Nanobody variants against a Rhodobacterales DUF982 domain-containing protein

The starting design was a 123-residue nanobody that sat with CDR2 and CDR3 against helices and adjoining loops of its target, a DUF982 domain-containing protein from Rhodobacterales. All structures and changes in binding described here were computed, not measured.

Target sequence: MSIVSRTDAMVECALELLLHDAGPKMDVVKILVNRWPEATGLQLMVALIGAANAIEQVYAVGSPARLDADRAIRRAVLLSLDLYALESRGISPARGRDLLAFWGEEASEAGSDSP

Starting nanobody: QVQLVESGGGLVQAGGSLRLSCAASGRTFSRRAIAWFRQAPGKEREFVAAVNVLLDTDYADSVKGRFTISRDNAKNTVFLQMNSLKPEDTAVYYCAAGKGFYDSIDESDYAYWGQGTQVTVSS

Here is the predicted structure of the unmutated complex.
């Protein structure tokens, strides 16, 4: 499977999730990283932003779909910040599995709150 | 290492209000997602509310419209304003902080936890 084909599949998946299932219990990012744990953080961001942009082209401002697209963009911003954190640890490219490990990591000495 | 200390719990009559505070130690508080979870006796711990660094908020359906989460990065504190309290809200409330910026309703995504504060709502 080529990188382009994976990215296209991820965009289609994200679009379907944003159009058909919204609310605090749906986490499109967690669904994508669990389904494509080998996808890079950049591919994941392209999927989120690509799906949000596709919705913006079709749906009216204020519609549920547009609200979900706006939320997806803000989640992409949060994701980019965690990707920067992984990169600073030498994980490049960071992948979906690296995000899952980072988020689920138990508090440890590596989790110390240093300046 | 981040330490979280909850306060503001207590006994209140149904229909009343309480404001919980979560004070955090450490310099990276402003870079973390913060959430409240609660656990009633004999039940699994459940998500209540979260706030991220962009000030987006999420709420469990059971508290939406009654509870408000907010954060004050200057004071390293997160608040949970609880209005129109019901006996079903009786629980130990926990403040939790994520490893990074990404917030979640899944408790396994939170690395740091306070000891909890008891909220009891009498009928």
């Amino acid at each position: 499977m080529s990188i382009v084909s994976r990215t296209d599949a991820m965009v289609e998946c994200a679009l379907e999730l944003l159009l058909h299932d919204a609310g605090p219990k749906m986490d499109v990012v967690k669904i994508l990283v669990n389904r494509w744990p080998e996808a890079t953080g950049l591919q994941l961001m392209v999927a989120l932003i690509g799906a949000a942009n596709a919705i913006e082209q079709v749906y009216a401002v204020g519609s549920p779909a547009r609200l979900d697209a706006d939320r997806a963009i803000r989640r992409a911003v949060l994701l980019s910040l965690d990707l920067y954190a992984l990169e600073s640890r030498g994980i490049s490219p960071a992948r979906g599995r690296d995000l899952l490990a980072f988020w689920g990591e138990e508090a440890s000495e590596a989790g110390s709150d240093s300046p | 290492q981040v330490q979280l200390v909850e306060s503001g719990g207590g006994l209140v009559q149904a229909g009343g209000s309480l404001r919980l505070s979560c004070a955090a130690s450490g310099r990276t508080f402003s870079r973390r997602a913060i959430a409240w979870f609660r656990q009633a006796p004999g039940k699994e711990r459940e998500f209540v509310a979260a706030v991220n660094v962009l000030l987006d908020t999420d709420y469990a359906d059971s508290v939406k419209g009654r509870f408000t989460i907010s954060r004050d990065n200057a004071k390293n504190t997160v608040f949970l304003q609880m209005n129109s309290l019901k006996p079903e809200d009786t629980a130990v409330y926990y403040c939790a902080a994520g490893k990074g910026f990404y917030d979640s309703i899944d408790e396994s995504d939170y690395a740091y936890w306070g000891q909890g504060t008891q909220v009891t709502v009498s009928s």

Numbering runs sequentially along each chain and follows no antibody scheme. The nanobody's Asp56, Asp58 and Asp103 paired with target Arg74, Arg71 and Arg75, respectively, and its Asp106 and Asp109 with target Lys30. Its Leu54, Phe101 and Tyr102 lay on a largely hydrophobic surface around target Leu78. Each variant was made from, and compared with, the best design so far, called the incumbent.

1. Asp56→Asn removed the charge from a CDR2 residue that formed a salt bridge with target Arg74. The variant was a far poorer predicted binder and could not be placed reliably on the target. Since asparagine is about the size of aspartate, the lost charge was the likely cause.

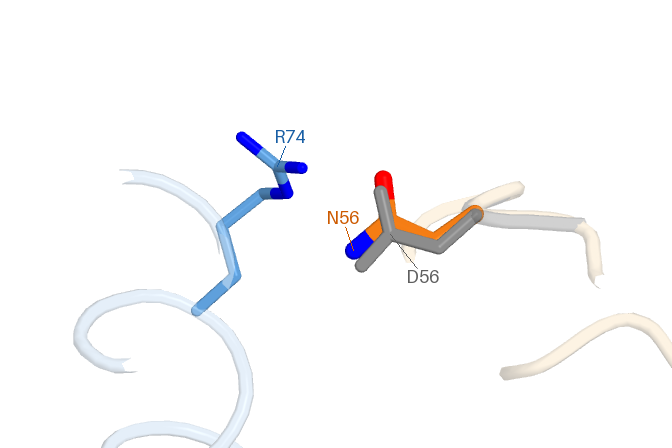
Asp56→Asn overlaid on the earlier pose near target Arg74, with the old side chain gray, the new one orange and target residues blue. Each close-up shows one of several predicted models, with close polar atoms joined by dashes; only those that persist from model to model count as bonds in the text.

2. Thr28→Arg/Leu54→Arg/Gly100→Lys added three positive charges. Leu54 had rested on target Arg74, Val77 and Leu78, Gly100 had grazed target Asp82 and Phe102, and Thr28 had no lasting contact. The modelled interaction got much weaker, and no dependable pose emerged. Repulsion between Arg54 and target Arg74 was plausible, though that replacement was not tested alone.

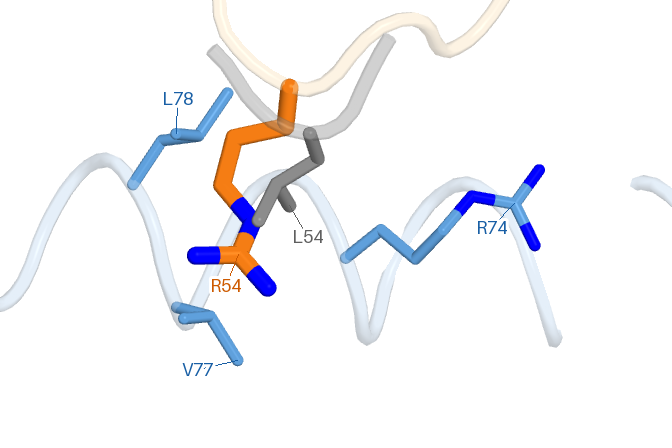
Leu54→Arg with target Arg74, Val77 and Leu78.

3. Lys99→Arg altered a CDR3 residue that touched target Phe102, paired with Glu105 and lay near the like-charged Arg89. The predicted effect was positive, and the variant became the incumbent. Arg99 lay against target Phe102 and Glu105 and hydrogen-bonded to the backbone of Glu105 and Glu106. Its broader set of hydrogen-bond donors probably suited these backbone carbonyls.

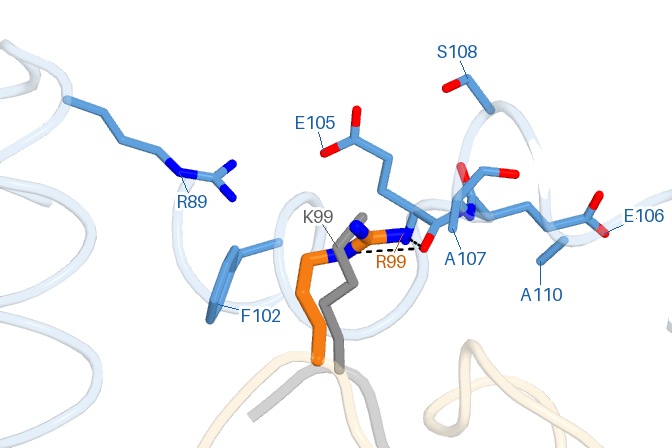
Lys99→Arg with target Arg89, Phe102, Glu105 and Glu106.

4. Tyr102→Arg replaced a residue that hydrogen-bonded to target Asp27 and Arg75 and also touched Val29, Leu78 and Trp103. Predicted binding was about the same, so tyrosine stayed. The arginine kept the Trp103 contact and a backbone hydrogen bond to target Asp82, and formed a salt bridge with Asp27. Reduced packing and the nearby positive charges of target Lys30 and Arg75 may have offset that gain.

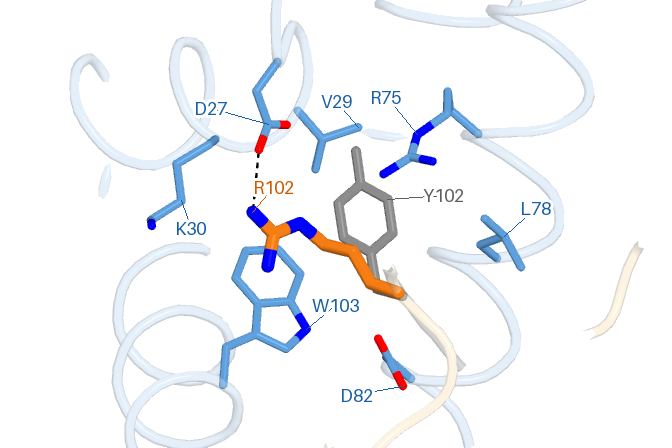
Tyr102→Arg with target Asp27, Lys30, Arg75 and Trp103.

5. Asp58→Trp/Gly100→Ser/Asp103→Lys changed the salt-bridge partners of target Arg71 and Arg75, along with the lightly contacting glycine. The variant came out far behind in the prediction, with no reliable placement. Removing two acids and presenting a lysine to the target's arginines probably spoiled the charge match.

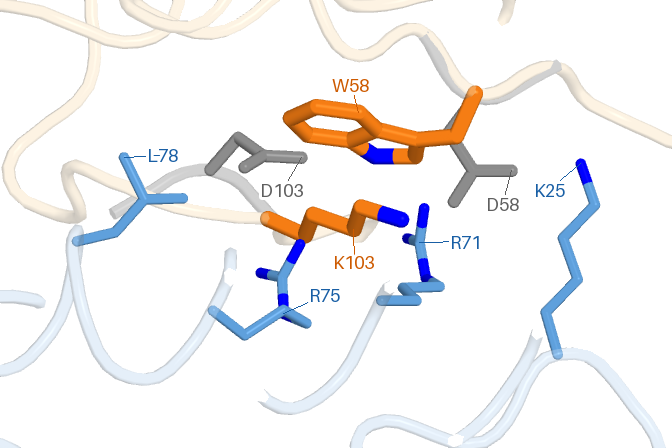
Asp103→Lys and Asp58→Trp overlaid on the earlier pose near target Arg71 and Arg75.

6. Phe101→Tyr added a hydroxyl to a residue that lay on target Leu81 and made a backbone hydrogen bond to Asp82. The predicted effect was neutral, and the incumbent stood. Tyr101 kept both contacts and also leaned on target Asp82, suggesting that either ring served.

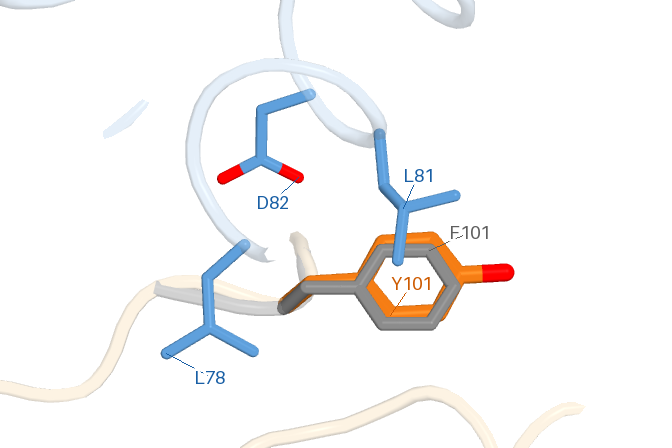
Phe101→Tyr with target Leu78, Leu81 and Asp82.

7. Leu54→Gln/Tyr59→Val/Asp106→Asn changed the leucine on target Arg74, Val77 and Leu78, plus two residues that in the incumbent only brushed target Lys25 and Lys30, respectively. The modelled interaction held about level, and the variant was not kept. Gln54 touched target Arg74 and Leu78 and hydrogen-bonded to the Arg74 backbone, while Val59 made a backbone hydrogen bond to target Lys25. These gains may have balanced the lost packing of position 54 on target Val77 and of Asp56 on target Arg74.

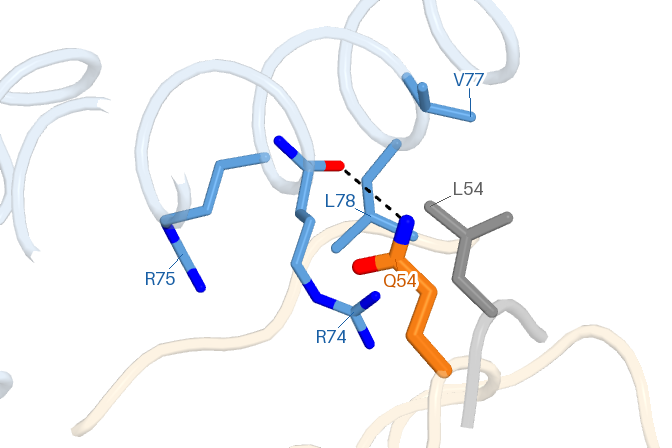
Leu54→Gln with target Arg74, Val77 and Leu78.

8. Asn52→Met/Tyr102→His/Ala111→Ser replaced two residues touching target Leu78 and an alanine that skimmed target Glu105. The result was expected to be a much weaker binder. Its pose was too uncertain for contacts to explain the loss, and no single replacement could be blamed.

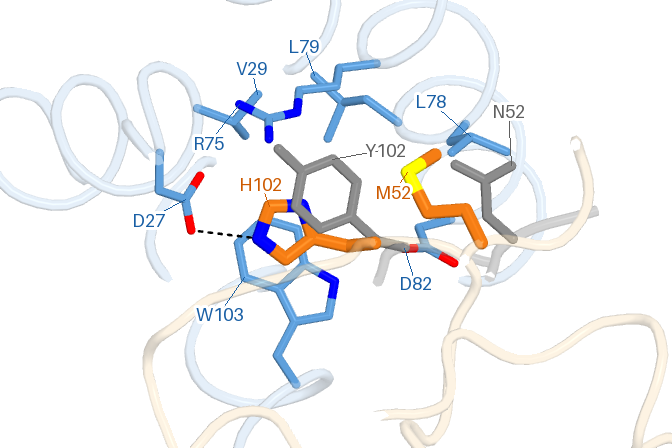
Tyr102→His and Asn52→Met with target Asp27, Arg75, Leu78 and Trp103.

9. Phe101→Tyr/Tyr102→Leu/Ser108→Lys changed the ring on target Leu81, the ring bonded to target Asp27 and Arg75, and a serine at the edge of target Trp103 and Gly104. The variant came out ahead in the prediction and became the incumbent. Leu102 gave up the side-chain hydrogen bonds but nestled among target Arg75, Leu78, Leu79 and Trp103. Tyr101 reached target Leu78, and Lys108 remained peripheral. Better hydrophobic fit was a plausible reason. Phe101→Tyr alone had been neutral, but the other two replacements were not separated.

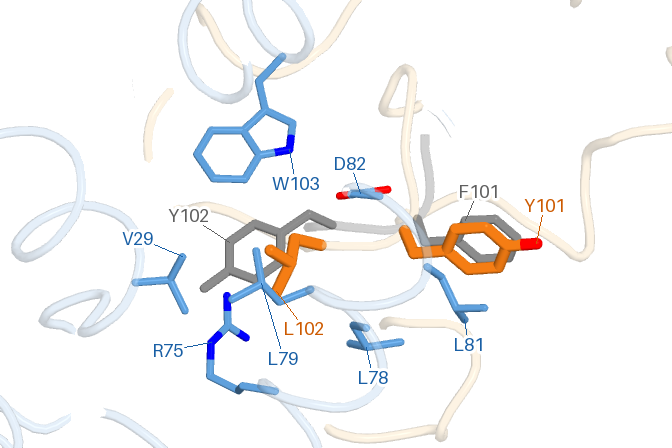
Tyr102→Leu and Phe101→Tyr with target Leu78, Leu79, Leu81 and Trp103.

10. Thr28→Ser/Leu55→Gly/Asp109→Gly shrank two residues without stable target contacts and an aspartate that paired with target Lys30 and touched Trp103. This was a better predicted binder, and all three replacements were carried forward. Gly109 hardly reached the target, and the nanobody shifted. Framework Phe47 met target Met26, Leu54 gained a backbone hydrogen bond to target Arg74, and Asp56 settled against target Arg71, while CDR3 lost some contacts with target Arg75 and Leu79. The glycines may have allowed a better overall seating.

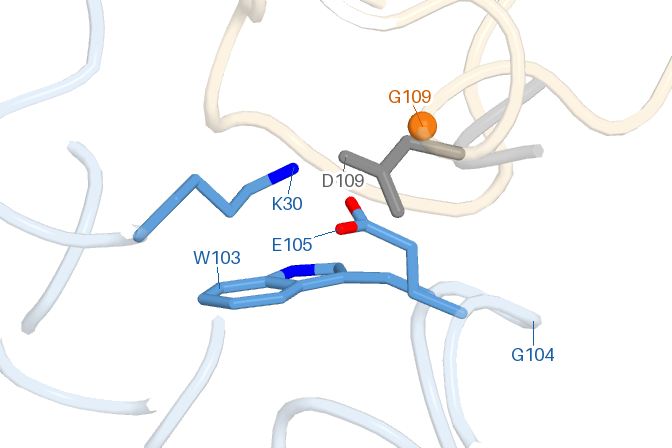
Asp109→Gly with target Lys30, Trp103 and Glu105.

11. Arg99→Leu/Asp103→Leu/Ser104→Asp replaced residues that by then bonded to the target's Phe102 backbone, Arg75 and Asp27, respectively. The predicted effect was strongly negative, and no trustworthy pose remained. Leucine side chains cannot make those polar bonds, and the new aspartate may also have repelled target Asp27.

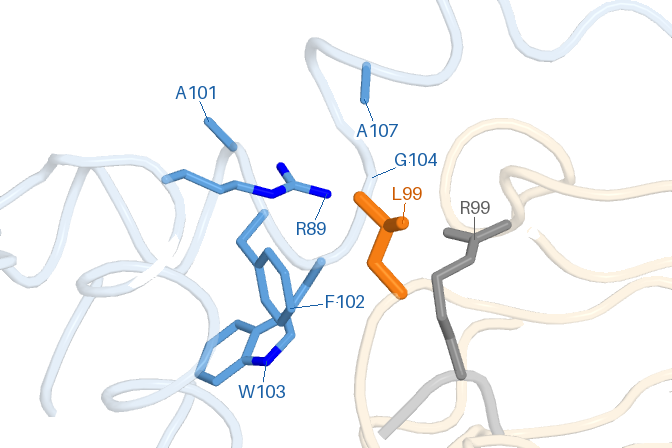
Arg99→Leu with target Arg89, Phe102 and Trp103.

12. Asp56→Tyr removed an acid that now bridged both target Arg71 and Arg74. The modelled interaction got weaker. Tyr56 merely lay against target Arg74, and neighbouring Leu54 and Thr57 lost their backbone hydrogen bonds to the two arginines. As in variant 1, the site appeared to need negative charge.

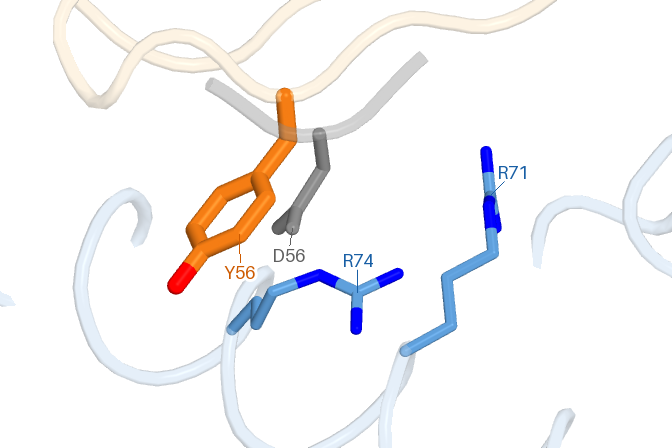
Asp56→Tyr with target Arg71 and Arg74.

13. Ala50→Phe/Leu54→Phe/Asp56→Asn enlarged an alanine just within reach of target Met26 and the leucine on target Arg74, Val77 and Leu78, and neutralized the same bridging acid. The variant was a poorer predicted binder. In a shifted pose, Phe50 found no steady partner, Phe54 retained only target Val77 and Leu78, and Asn56 scarcely met target Arg74. The lost salt bridges probably contributed, given variant 1, though the added bulk could also have mattered.

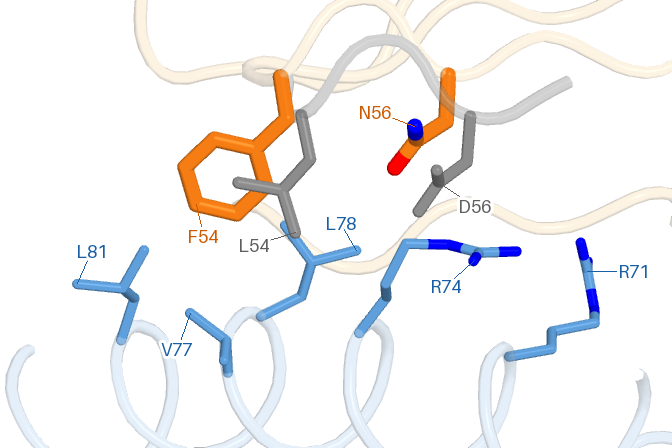
Leu54→Phe and Asp56→Asn with target Arg71, Arg74, Val77 and Leu78.

14. Gly98→Thr added a side chain at the base of CDR3, where the glycine had no persistent target contact. The variant was expected to be a stronger binder and became the incumbent. Thr98 made no steady contact either, so contacts did not explain the gain. It may have stiffened the loop.

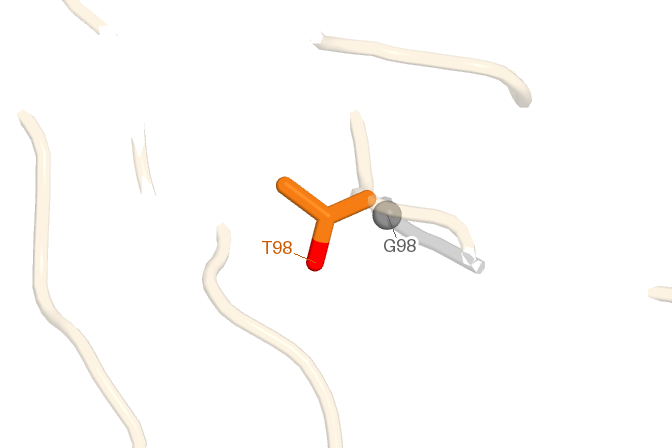
Gly98→Thr, with no target residue close enough to be drawn.

15. Leu102→Arg put a charge where leucine sat among target Val29, Lys30, Leu78 and Trp103. The variant came out behind in the prediction. Arg102 formed salt bridges with target Asp27 and Glu105 but, of the old packing partners, kept only Trp103. The pose also moved, parting Phe47 from target Met26 and Asp56 from target Arg71. The new ion pairs apparently did not repay these losses.

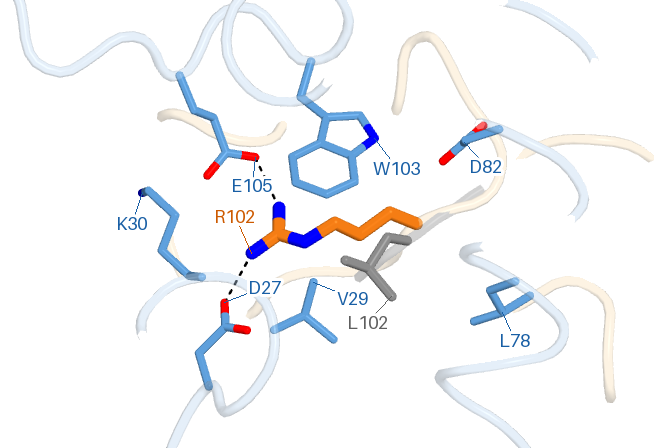
Leu102→Arg with target Asp27, Val29, Leu78, Trp103 and Glu105.

16. Arg99→Pro/Tyr101→Asn/Asp103→Asn changed the donor to the target's Phe102 backbone, the ring on target Leu78, Leu81 and Asp82, and an acid paired with target Arg75. The modelled interaction got far weaker. Pro99 touched target Trp103 and Glu106, while Asn101 and Asn103 hydrogen-bonded to target Asp82 and Arg75, respectively. A shift in pose cost Asp56 its bridge to target Arg71 and Leu102 its backbone bond to target Asp82. Altered loop shape and lost charge may both have contributed.

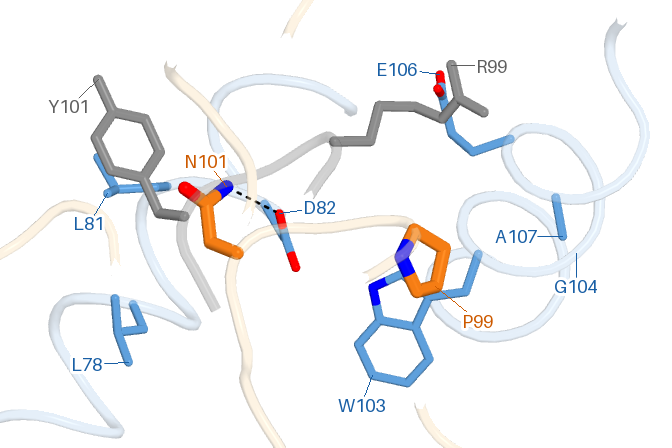
Tyr101→Asn and Arg99→Pro with target Leu78, Leu81, Asp82, Trp103 and Glu106.

17. Leu102→Asp placed a short acid at the leucine's site among target Val29, Lys30, Leu78 and Trp103. This was a far poorer predicted binder. Asp102 paired with target Lys30 and Arg75 but no longer packed against Val29 or Leu78. Asp58 lost its own bridge to target Arg75, and Phe47 left target Met26. The acid probably sacrificed hydrophobic packing while competing for an arginine that already had partners.

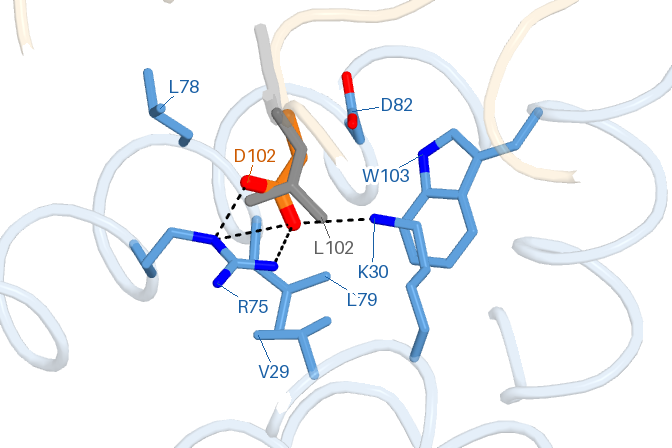
Leu102→Asp with target Val29, Lys30, Arg75, Leu78 and Trp103.

The best design was variant 14, which was expected to be a much stronger binder than the start. It carried Thr28→Ser/Leu55→Gly/Gly98→Thr/Lys99→Arg/Phe101→Tyr/Tyr102→Leu/Ser108→Lys/Asp109→Gly.

Final nanobody: QVQLVESGGGLVQAGGSLRLSCAASGRSFSRRAIAWFRQAPGKEREFVAAVNVLGDTDYADSVKGRFTISRDNAKNTVFLQMNSLKPEDTAVYYCAATRGYLDSIDEKGYAYWGQGTQVTVSS

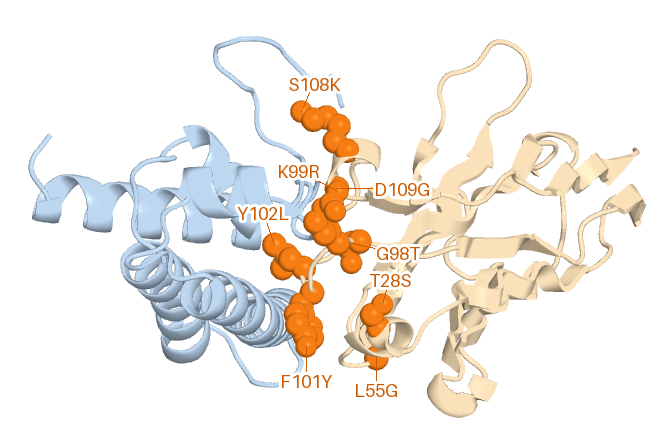
The final complex, with the target pale blue, the nanobody pale orange and side chains that differ from the start as orange spheres.

The predictions favored a binder with acids facing the target's arginines and hydrophobic side chains around target Leu78. Nanobody Asp56, Asp58 and Asp103 served target Arg71, Arg74 and Arg75. The evidence was clearest for Asp56, since the other two were changed only in combinations. The hydrophobic surface was covered by Leu54, by either phenylalanine or tyrosine at 101, and by Leu102, although glutamine at 54 was tolerated in one combination. Arginine was preferred to lysine at nanobody position 99, where it bonded to the target backbone, and threonine to glycine at 98. Salt bridges to target Lys30 appeared dispensable.

The predictions argued against removing the three acids, adding positive charge opposite the target's arginines, or exchanging Leu102 for a charged residue, even one that formed new salt bridges.